# Recognizing a Mytilus globin with a 70-residue minibinder

A surface that mixes charged side chains with aromatic and aliphatic ones poses a double problem: a binder must cover the nonpolar groups while compensating the polar ones for the water it displaces. The target here, a globin domain-containing protein from Mytilus, presents such a surface. None of these binders has been made or assayed, and all structures and binding effects are computed.

Target sequence: MLISSEKQKAVMTENGTHNGVSNGTTSEPSALSEQELEAINETWTLIWNDKKNNGIELFIKLFTHFPESQNFFKDFKGLPIEEVREHKKLRAHALSVMYALKSFIDNLDDEETLDALVRKNAQNHAERGVGEREVKMLLPAFLELLNEQLQEKTTDLHKSAWTKLFGVIALVAREEQNHLK

Starting binder: MTKEEIFEILLEEAEEIAGEEISEYDKRQLRQFAEDMEEAYNNGDYEEFEELYDAALEFIKQFGNNSPIF

Backbone model:
Amino acid sequence: MLISSEKQKAVMTENGTHNGVSNGTTSEPSALSEQELEAINETWTLIWNDKKNNGIELFIKLFTHFPESQNFFKDFKGLPIEEVREHKKLRAHALSVMYALKSFIDNLDDEETLDALVRKNAQNHAERGVGEREVKMLLPAFLELLNEQLQEKTTDLHKSAWTKLFGVIALVAREEQNHLK
Amino acid sequence: MTKEEIFEILLEEAEEIAGEEISEYDKRQLRQFAEDMEEAYNNGDYEEFEELYDAALEFIKQFGNNSPIF
Repeated sequence: MLISSEKQKAVMTENGTHNGVSNGTTSEPSALSEQELEAINETWTLIWNDKKNNGIELFIKLFTHFPESQNFFKDFKGLPIEEVREHKKLRAHALSVMYALKSFIDNLDDEETLDALVRKNAQNHAERGVGEREVKMLLPAFLELLNEQLQEKTTDLHKSAWTKLFGVIALVAREEQNHLK
Repeated sequence: MTKEEIFEILLEEAEEIAGEEISEYDKRQLRQFAEDMEEAYNNGDYEEFEELYDAALEFIKQFGNNSPIF
């Protein structure tokens, strides 16, 4: 199971105080199947092999899909996208994010370590006002990048697997945002 | 330079910005950078070494108050 049972219980407690009934209103990510884990590892290897360029393109796609997201970055606010693409600070930041994702992918088989890594990342982002919404914005950018890397042959299995992983990251981000209140 | 020496440099910078000891999970990230930086250094790929250092500094910024990491 990708997410620890404690995390699943915490979410159920917030929504499942009703006696004996969960009517399907929760949007909890499902556990990753063995096939989905293989799909993540296989496709991540392709992305990681060109991590510097893929990291840059991930952010270019993010800013293209959600132009308002560019404003989170003082160094990029108001710059034309082609100038941002060549920016040394984007290159450094994008590579840092790729290493954070690598740490998650490398620990998909260790639920306790994965939870701790994702949660520490979420805590750091929450203090800066970045959380669930921003993680969800990143997903369509990532899926577009993935589809390009697979030469437009991305399957429903690939999409399902990465959507579930980003769903876990987004859920933890929401939890940590709520803790700061 | 060894990965241990690189890690200590990154850790010192991280703790200075944080004003406190950083978590073992954040140290794990610094160790991953240090390992890859050591490899780059040993291969004579000093451009890669500098790019990795810059990425590590971006990670370290999260311990201050002023920039989005995302």

Initially, the binder's second helix meets target Tyr99, Ala116, Leu117 and Lys120, its third helix crosses target Ala92 to Ser96, and its tail reaches target His93 and Val130. Each variant alters the best design so far, and its substitutions are carried forward only if predicted binding improves.

## p.Asp36Phe + p.Phe70Ile

Of the starting design and the p.Asp36Phe + p.Phe70Ile variant, the better predicted binder is the starting design, by far. Binder Asp36 hydrogen-bonds to target Tyr99, which a phenylalanine side chain cannot do, and binder Phe70 rests against target Leu62, Val130 and Glu134. The variant cannot be placed reliably, so its contacts are unknown.

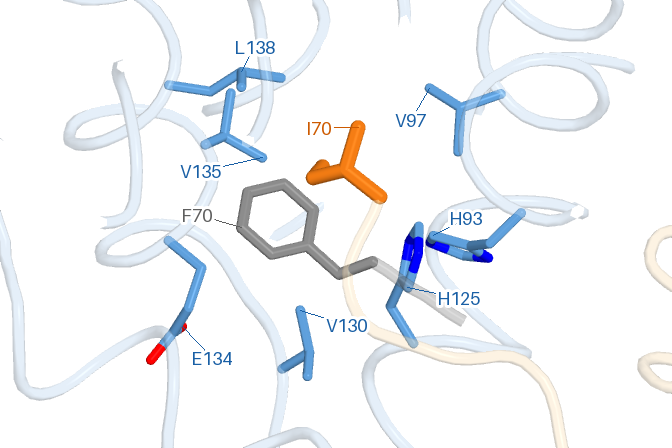
The p.Phe70Ile substitution, old side chain gray and new orange, with target residues including His93, Val130 and Glu134 in blue. Each close-up shows one of several predicted models, with close polar atoms joined by dashes; the text follows the consensus of the predictions, so the two can differ.

## p.Ala55Phe + p.Ile69Val

If you make p.Ala55Phe + p.Ile69Val, predicted binding goes down sharply. Binder Ala55 sits against target Leu95 and Ser96, whereas phenylalanine leaves Ser96 and extends toward target Lys88 and Arg91. Binder Val69 loses the backbone hydrogen bond to target His93. The whole binder shifts, suggesting that the ring is too bulky for this close approach of helices.

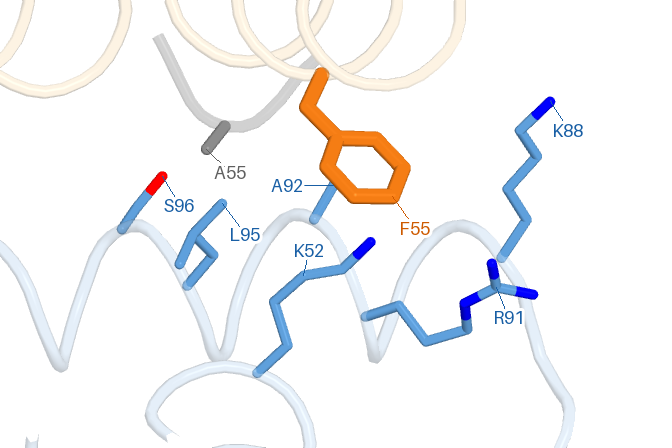
The p.Ala55Phe substitution beside target Lys88, Arg91, Ala92 and Leu95.

## p.Ser23Asp + p.Phe70Trp

Where p.Ser23Asp + p.Phe70Trp is made, computed affinity climbs. Binder Ser23 already touches target Lys120, and aspartate adds a salt bridge to it. Binder Trp70 keeps target Val130 and gains Phe73, but gives up Leu62, Glu134 and the backbone bond to His93. Either charge pairing or aromatic packing could explain the gain, and both substitutions are carried forward.

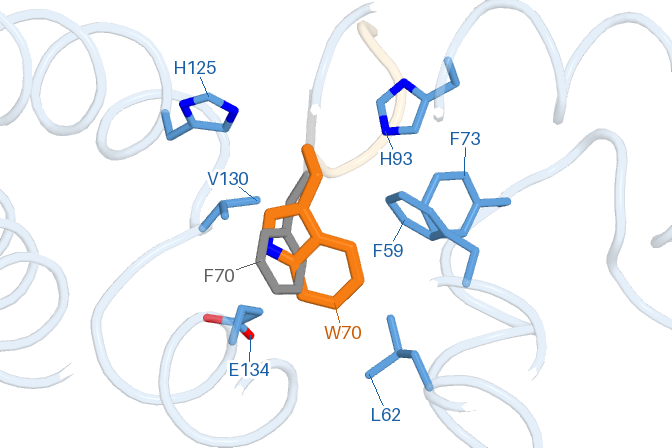
The p.Phe70Trp substitution among target Leu62, Phe73 and Val130.

## p.Asp36Arg + p.Trp70Asp

Modeled here is p.Asp36Arg + p.Trp70Asp, which appears to impair binding severely. The binder loses the carboxylate that bonds to target Tyr99 and the ring that covers target Phe73 and Val130. No dependable arrangement emerges, though burying a charge among those nonpolar groups would probably be costly.

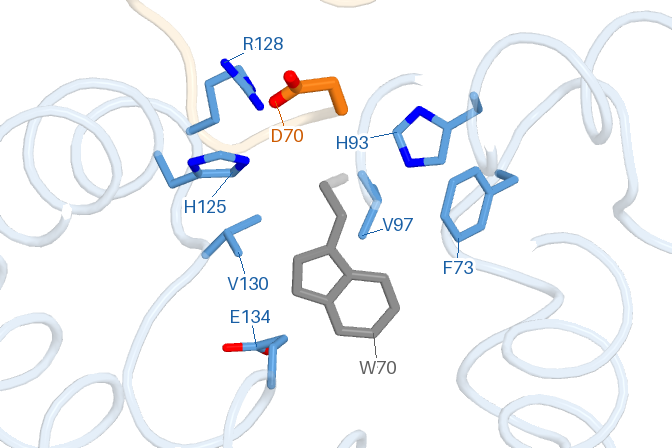
The p.Trp70Asp substitution, laid onto the earlier pose, near target Phe73, Val130 and Glu134.

## p.Phe59Leu + p.Ser67Arg

Between p.Phe59Leu + p.Ser67Arg and the best design so far, prediction favors the latter. Binder Ser67 only grazes target Arg128, while arginine bonds to target Asn124, Glu127 and Arg128. However, binder Leu59 loses phenylalanine's backbone hydrogen bond to target Ser96. The added polar contacts may not repay that loss and their own desolvation.

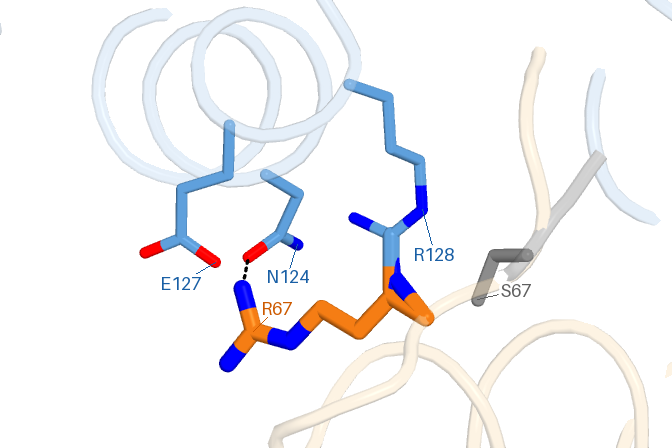
The p.Ser67Arg substitution beside target Asn124, Glu127 and Arg128.

## p.Ile69Pro + p.Trp70Phe

If you make p.Ile69Pro + p.Trp70Phe, predicted binding goes up. Binder Ile69 makes only glancing contacts, but proline nestles against target Phe72, Phe73 and Val130, with a backbone hydrogen bond to His93. The restored binder Phe70 meets target Phe59, Leu62, Phe72, Phe73 and Glu134. Proline may stiffen the tail in a shape that seats both rings. Both substitutions are kept.

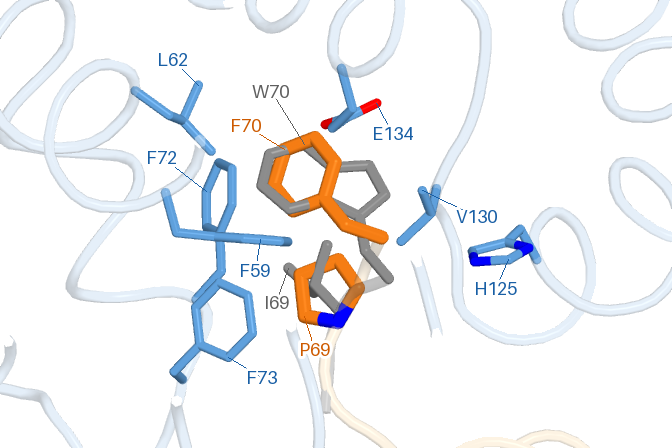
The p.Ile69Pro + p.Trp70Phe substitutions among target Phe59, Phe72, Phe73 and Val130.

## p.Glu58Leu + p.Gly64Lys

With p.Glu58Leu + p.Gly64Lys, expected affinity falls steeply. Binder Leu58 still touches target Ala92 and His93 but cannot reproduce glutamate's hydrogen bond to the histidine. Binder Gly64 skims target Arg128, and lysine finds no lasting partner. The binder moves, perhaps through losing a polar anchor or glycine's backbone freedom.

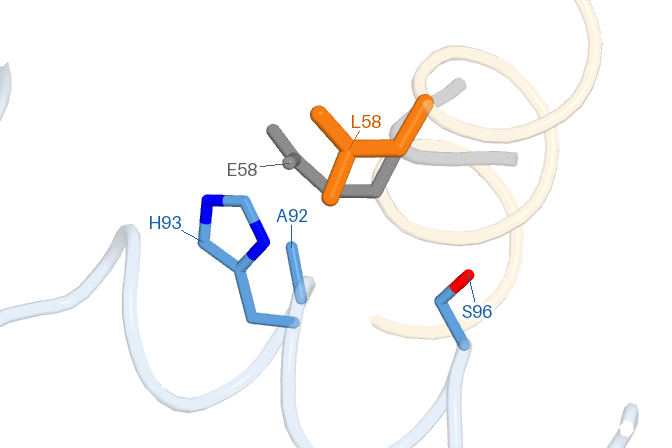
The p.Glu58Leu substitution facing target Ala92, His93 and Ser96.

## p.Gln62Glu + p.Pro69Leu

As modeled, p.Gln62Glu + p.Pro69Leu appears to weaken binding. Binder Glu62 keeps the backbone bond to target Arg128 but loses packing there and forms no salt bridge. Binder Leu69 lies against that arginine, leaving proline's contacts with target Phe72, Phe73 and Val130, which plausibly loosens the tail.

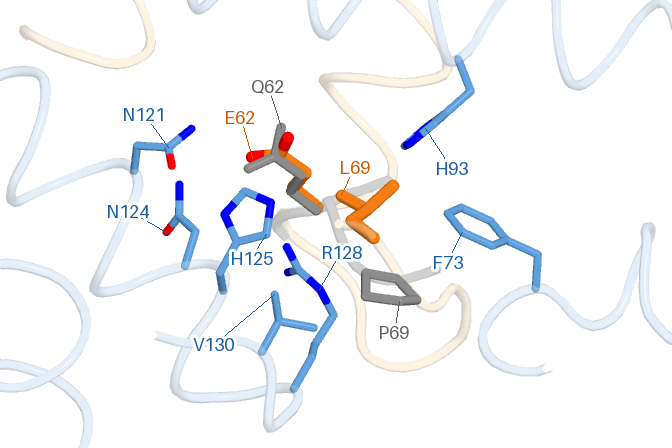
The p.Gln62Glu + p.Pro69Leu substitutions near target Phe73, Arg128 and Val130.

## p.Asp54Tyr + p.Phe59Ser

Set against the best design so far, p.Asp54Tyr + p.Phe59Ser is the weaker predicted binder. Binder residue 54 hardly reaches target Ala92 in either form. Binder Ser59 loses the backbone bond to target Ser96, as does binder Ala55, suggesting that the phenylalanine helps position the third helix.

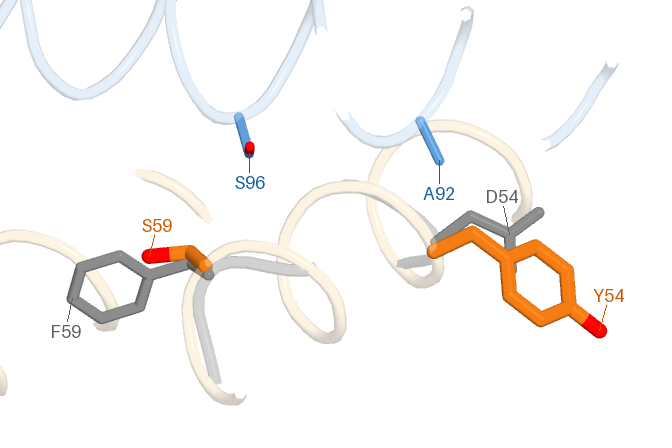
The p.Asp54Tyr + p.Phe59Ser substitutions opposite target Ala92 and Ser96.

## p.Phe33Met + p.Pro68Phe

If you make p.Phe33Met + p.Pro68Phe, computed binding goes down. Binder Met33 keeps contact with target Tyr99, though without an aromatic face. Binder Pro68 leans on target Phe73, whereas phenylalanine merely brushes target Arg128. Losing either ring-to-ring contact could account for the decline.

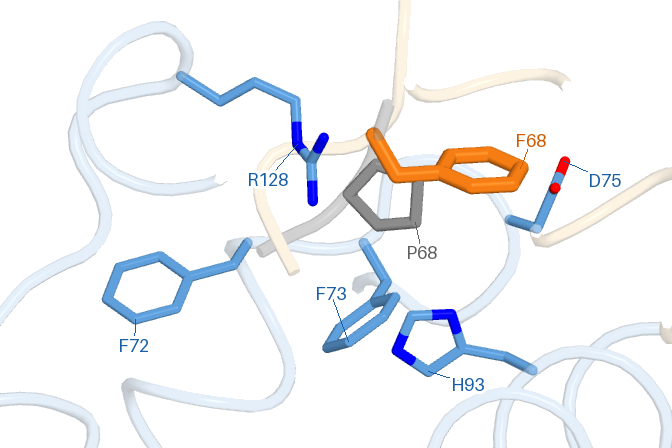
The p.Pro68Phe substitution near target Phe72, Phe73 and Arg128.

## p.Tyr25Phe + p.Glu48Asp

Where p.Tyr25Phe + p.Glu48Asp is made, predicted affinity plunges. Binder Tyr25 covers target Ala116, Leu117 and Lys120, and binder Glu48 pairs with target Lys52. Only a hydroxyl and a methylene are removed, yet the variant has no reliable placement. The contacts do not explain so large an effect.

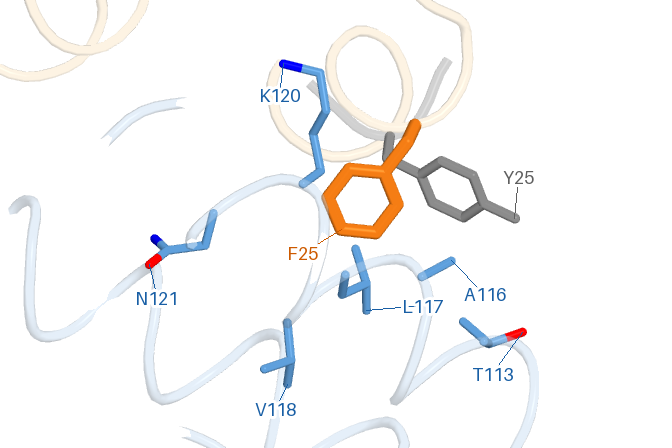
The p.Tyr25Phe substitution, laid onto the earlier pose, beside target Ala116, Leu117 and Lys120.

## p.Gln62Ile + p.Asn65Trp

Modeled next is p.Gln62Ile + p.Asn65Trp, which appears to impair binding greatly. Binder residue 62 leaves target Arg128 for His93 and Asn124, while binder residue 65 remains marginal despite its new bulk. The binder shifts, and its Asp23 and Asp26 stop packing against target Lys120, so the cost may arise partly at a distance.

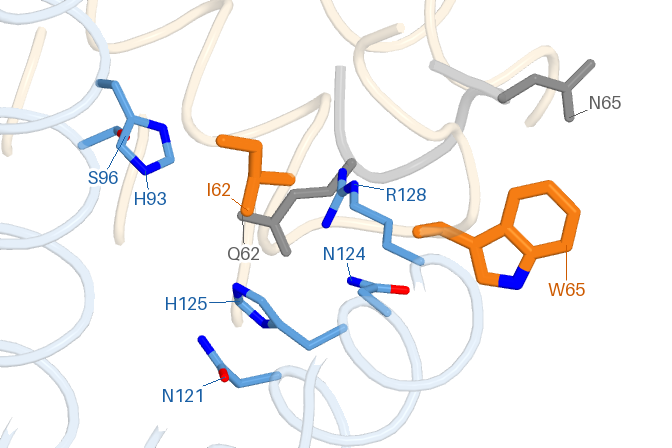
The p.Gln62Ile + p.Asn65Trp substitutions near target His93, Asn124 and Arg128.

## p.Glu58Asn + p.Pro69Val

Of p.Glu58Asn + p.Pro69Val and the best design so far, the latter is predicted to bind far better. Binder Asn58 retains the hydrogen bond to target His93 and adds contact with Ser96. Binder Val69 holds none of proline's contacts, making the tail the likelier, though unproven, cause.

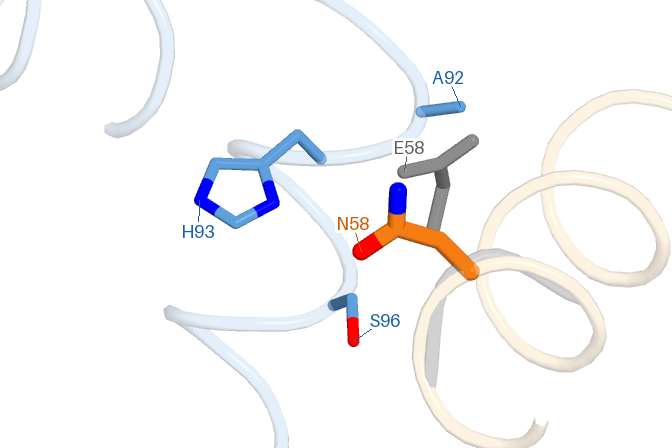
The p.Glu58Asn substitution facing target Ala92, His93 and Ser96.

## p.Gln29Met + p.Glu51Phe

If you make p.Gln29Met + p.Glu51Phe, expected binding drops sharply. Binder Met29 trades glutamine's hydrogen bond to the target Tyr99 backbone for contact with Ser103. Binder Phe51 touches target Lys52, Arg91 and Leu95 but forfeits the salt bridge to Lys52. This positively charged patch probably suits a carboxylate better.

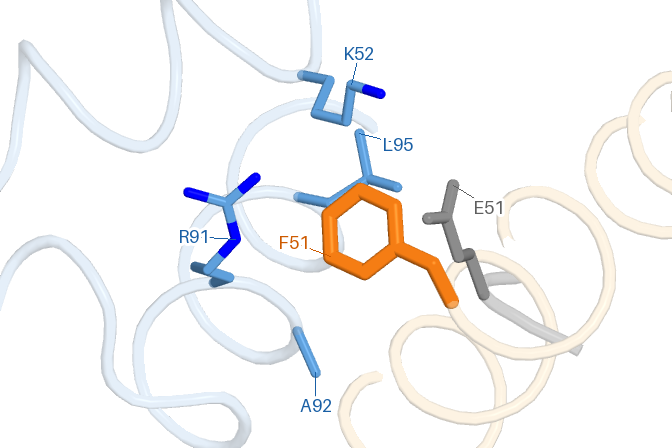
The p.Glu51Phe substitution among target Lys52, Arg91 and Leu95.

## p.Arg28Met + p.Phe59Trp

Where p.Arg28Met + p.Phe59Trp is made, predicted affinity is roughly preserved. Binder Met28 exchanges a hydrogen bond to target Asn107 for packing against Thr113. Binder Trp59 loses the backbone bond to target Ser96 and only skirts Ser96 and Ala100. Gains and losses may cancel, and the variant is not kept.

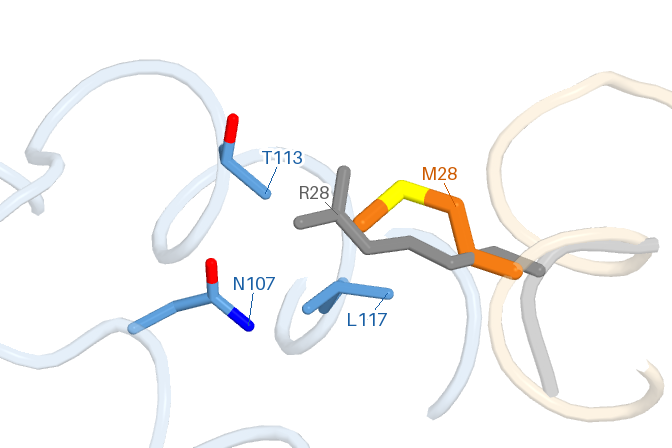
The p.Arg28Met substitution beside target Asn107, Thr113 and Leu117.

## p.Arg28Met + p.Gln29Leu

As modeled, p.Arg28Met + p.Gln29Leu appears to enhance binding. Binder Met28 gives up the bond to target Asn107 and makes only faint contacts. Binder Leu29 replaces the bond to the target Tyr99 backbone with packing against Ala100 and Ser103. Leucine plausibly fits well over these small side chains, although its contribution is not isolated. Both substitutions are carried forward.

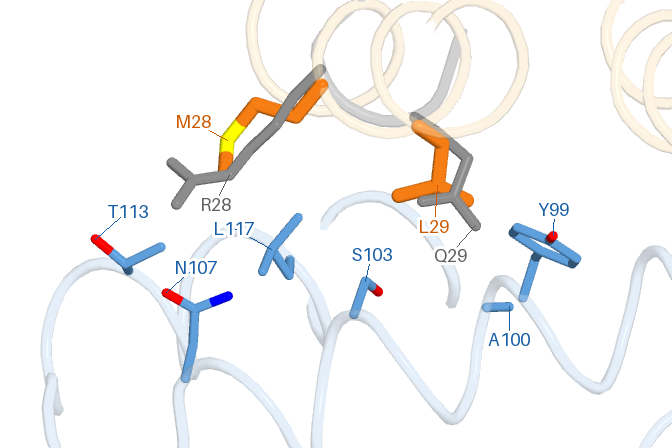
The p.Arg28Met + p.Gln29Leu substitutions near target Ala100, Ser103 and Asn107.

## p.Leu29Asp + p.Ser67Trp

Between p.Leu29Asp + p.Ser67Trp and the best design so far, prediction strongly favors the latter. Binder Asp29 hydrogen-bonds to target Ser103 but loses leucine's packing, and probably pays to desolvate its charge. Binder Trp67 still touches target Arg128, without serine's hydrogen bond.

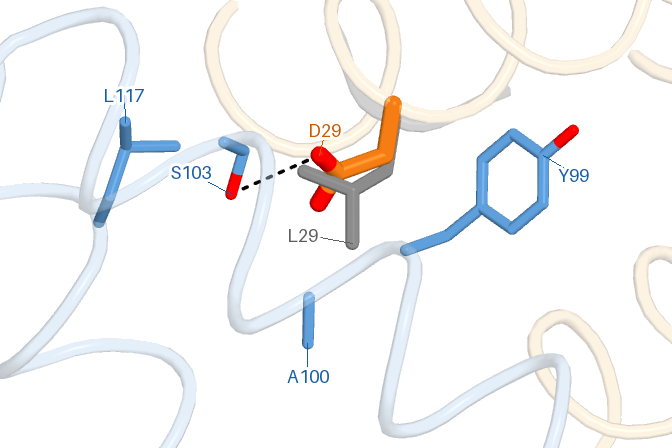
The p.Leu29Asp substitution beside target Tyr99, Ala100 and Ser103.

## The resulting design

The best design overall is p.Ser23Asp + p.Arg28Met + p.Gln29Leu + p.Ile69Pro, with position 70 back at phenylalanine. Its interface is modeled with confidence, and it is predicted to bind far better than the starting design.

Final binder: MTKEEIFEILLEEAEEIAGEEIDEYDKMLLRQFAEDMEEAYNNGDYEEFEELYDAALEFIKQFGNNSPPF

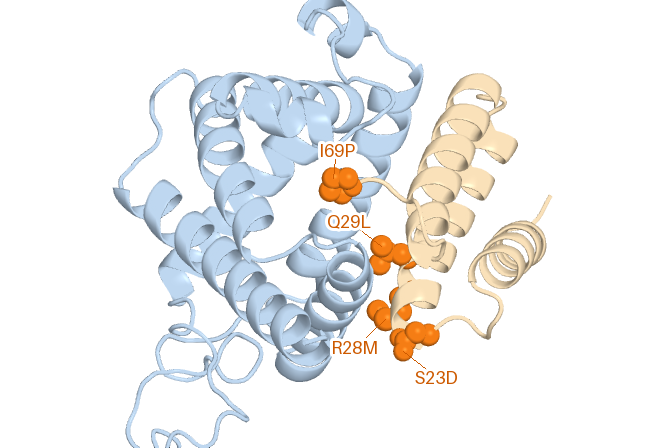
The final complex, with the target pale blue, the binder pale orange and side chains that differ from the start as orange spheres.

## What this target wants from a binder

Because the substitutions come in pairs, preferences at single positions are inferences. The predictions favor a tail of Pro68, Pro69 and Phe70 against target Phe59, Phe72, Phe73 and Val130. Along the binder's helices, they favor Tyr25 over target Ala116 and Leu117, Leu29 over target Ala100 and Ser103, and Phe33 beside target Tyr99. Opposite target Ser96, they favor a small residue at binder position 55 and an aromatic one at 59.

Around this packing, the predictions favor binder carboxylates: 23 and 26 near target Lys120, 36 at target Tyr99, 48 and 51 at target Lys52, and 58 at target His93. Neutral polar side chains at binder 62 and 67 suit target Arg128. The predictions disfavor charge at binder 29 or 70, bulk at 55, loss of either tail proline, and replacement of a bonded carboxylate with a hydrophobic group, even one that touches more of the target.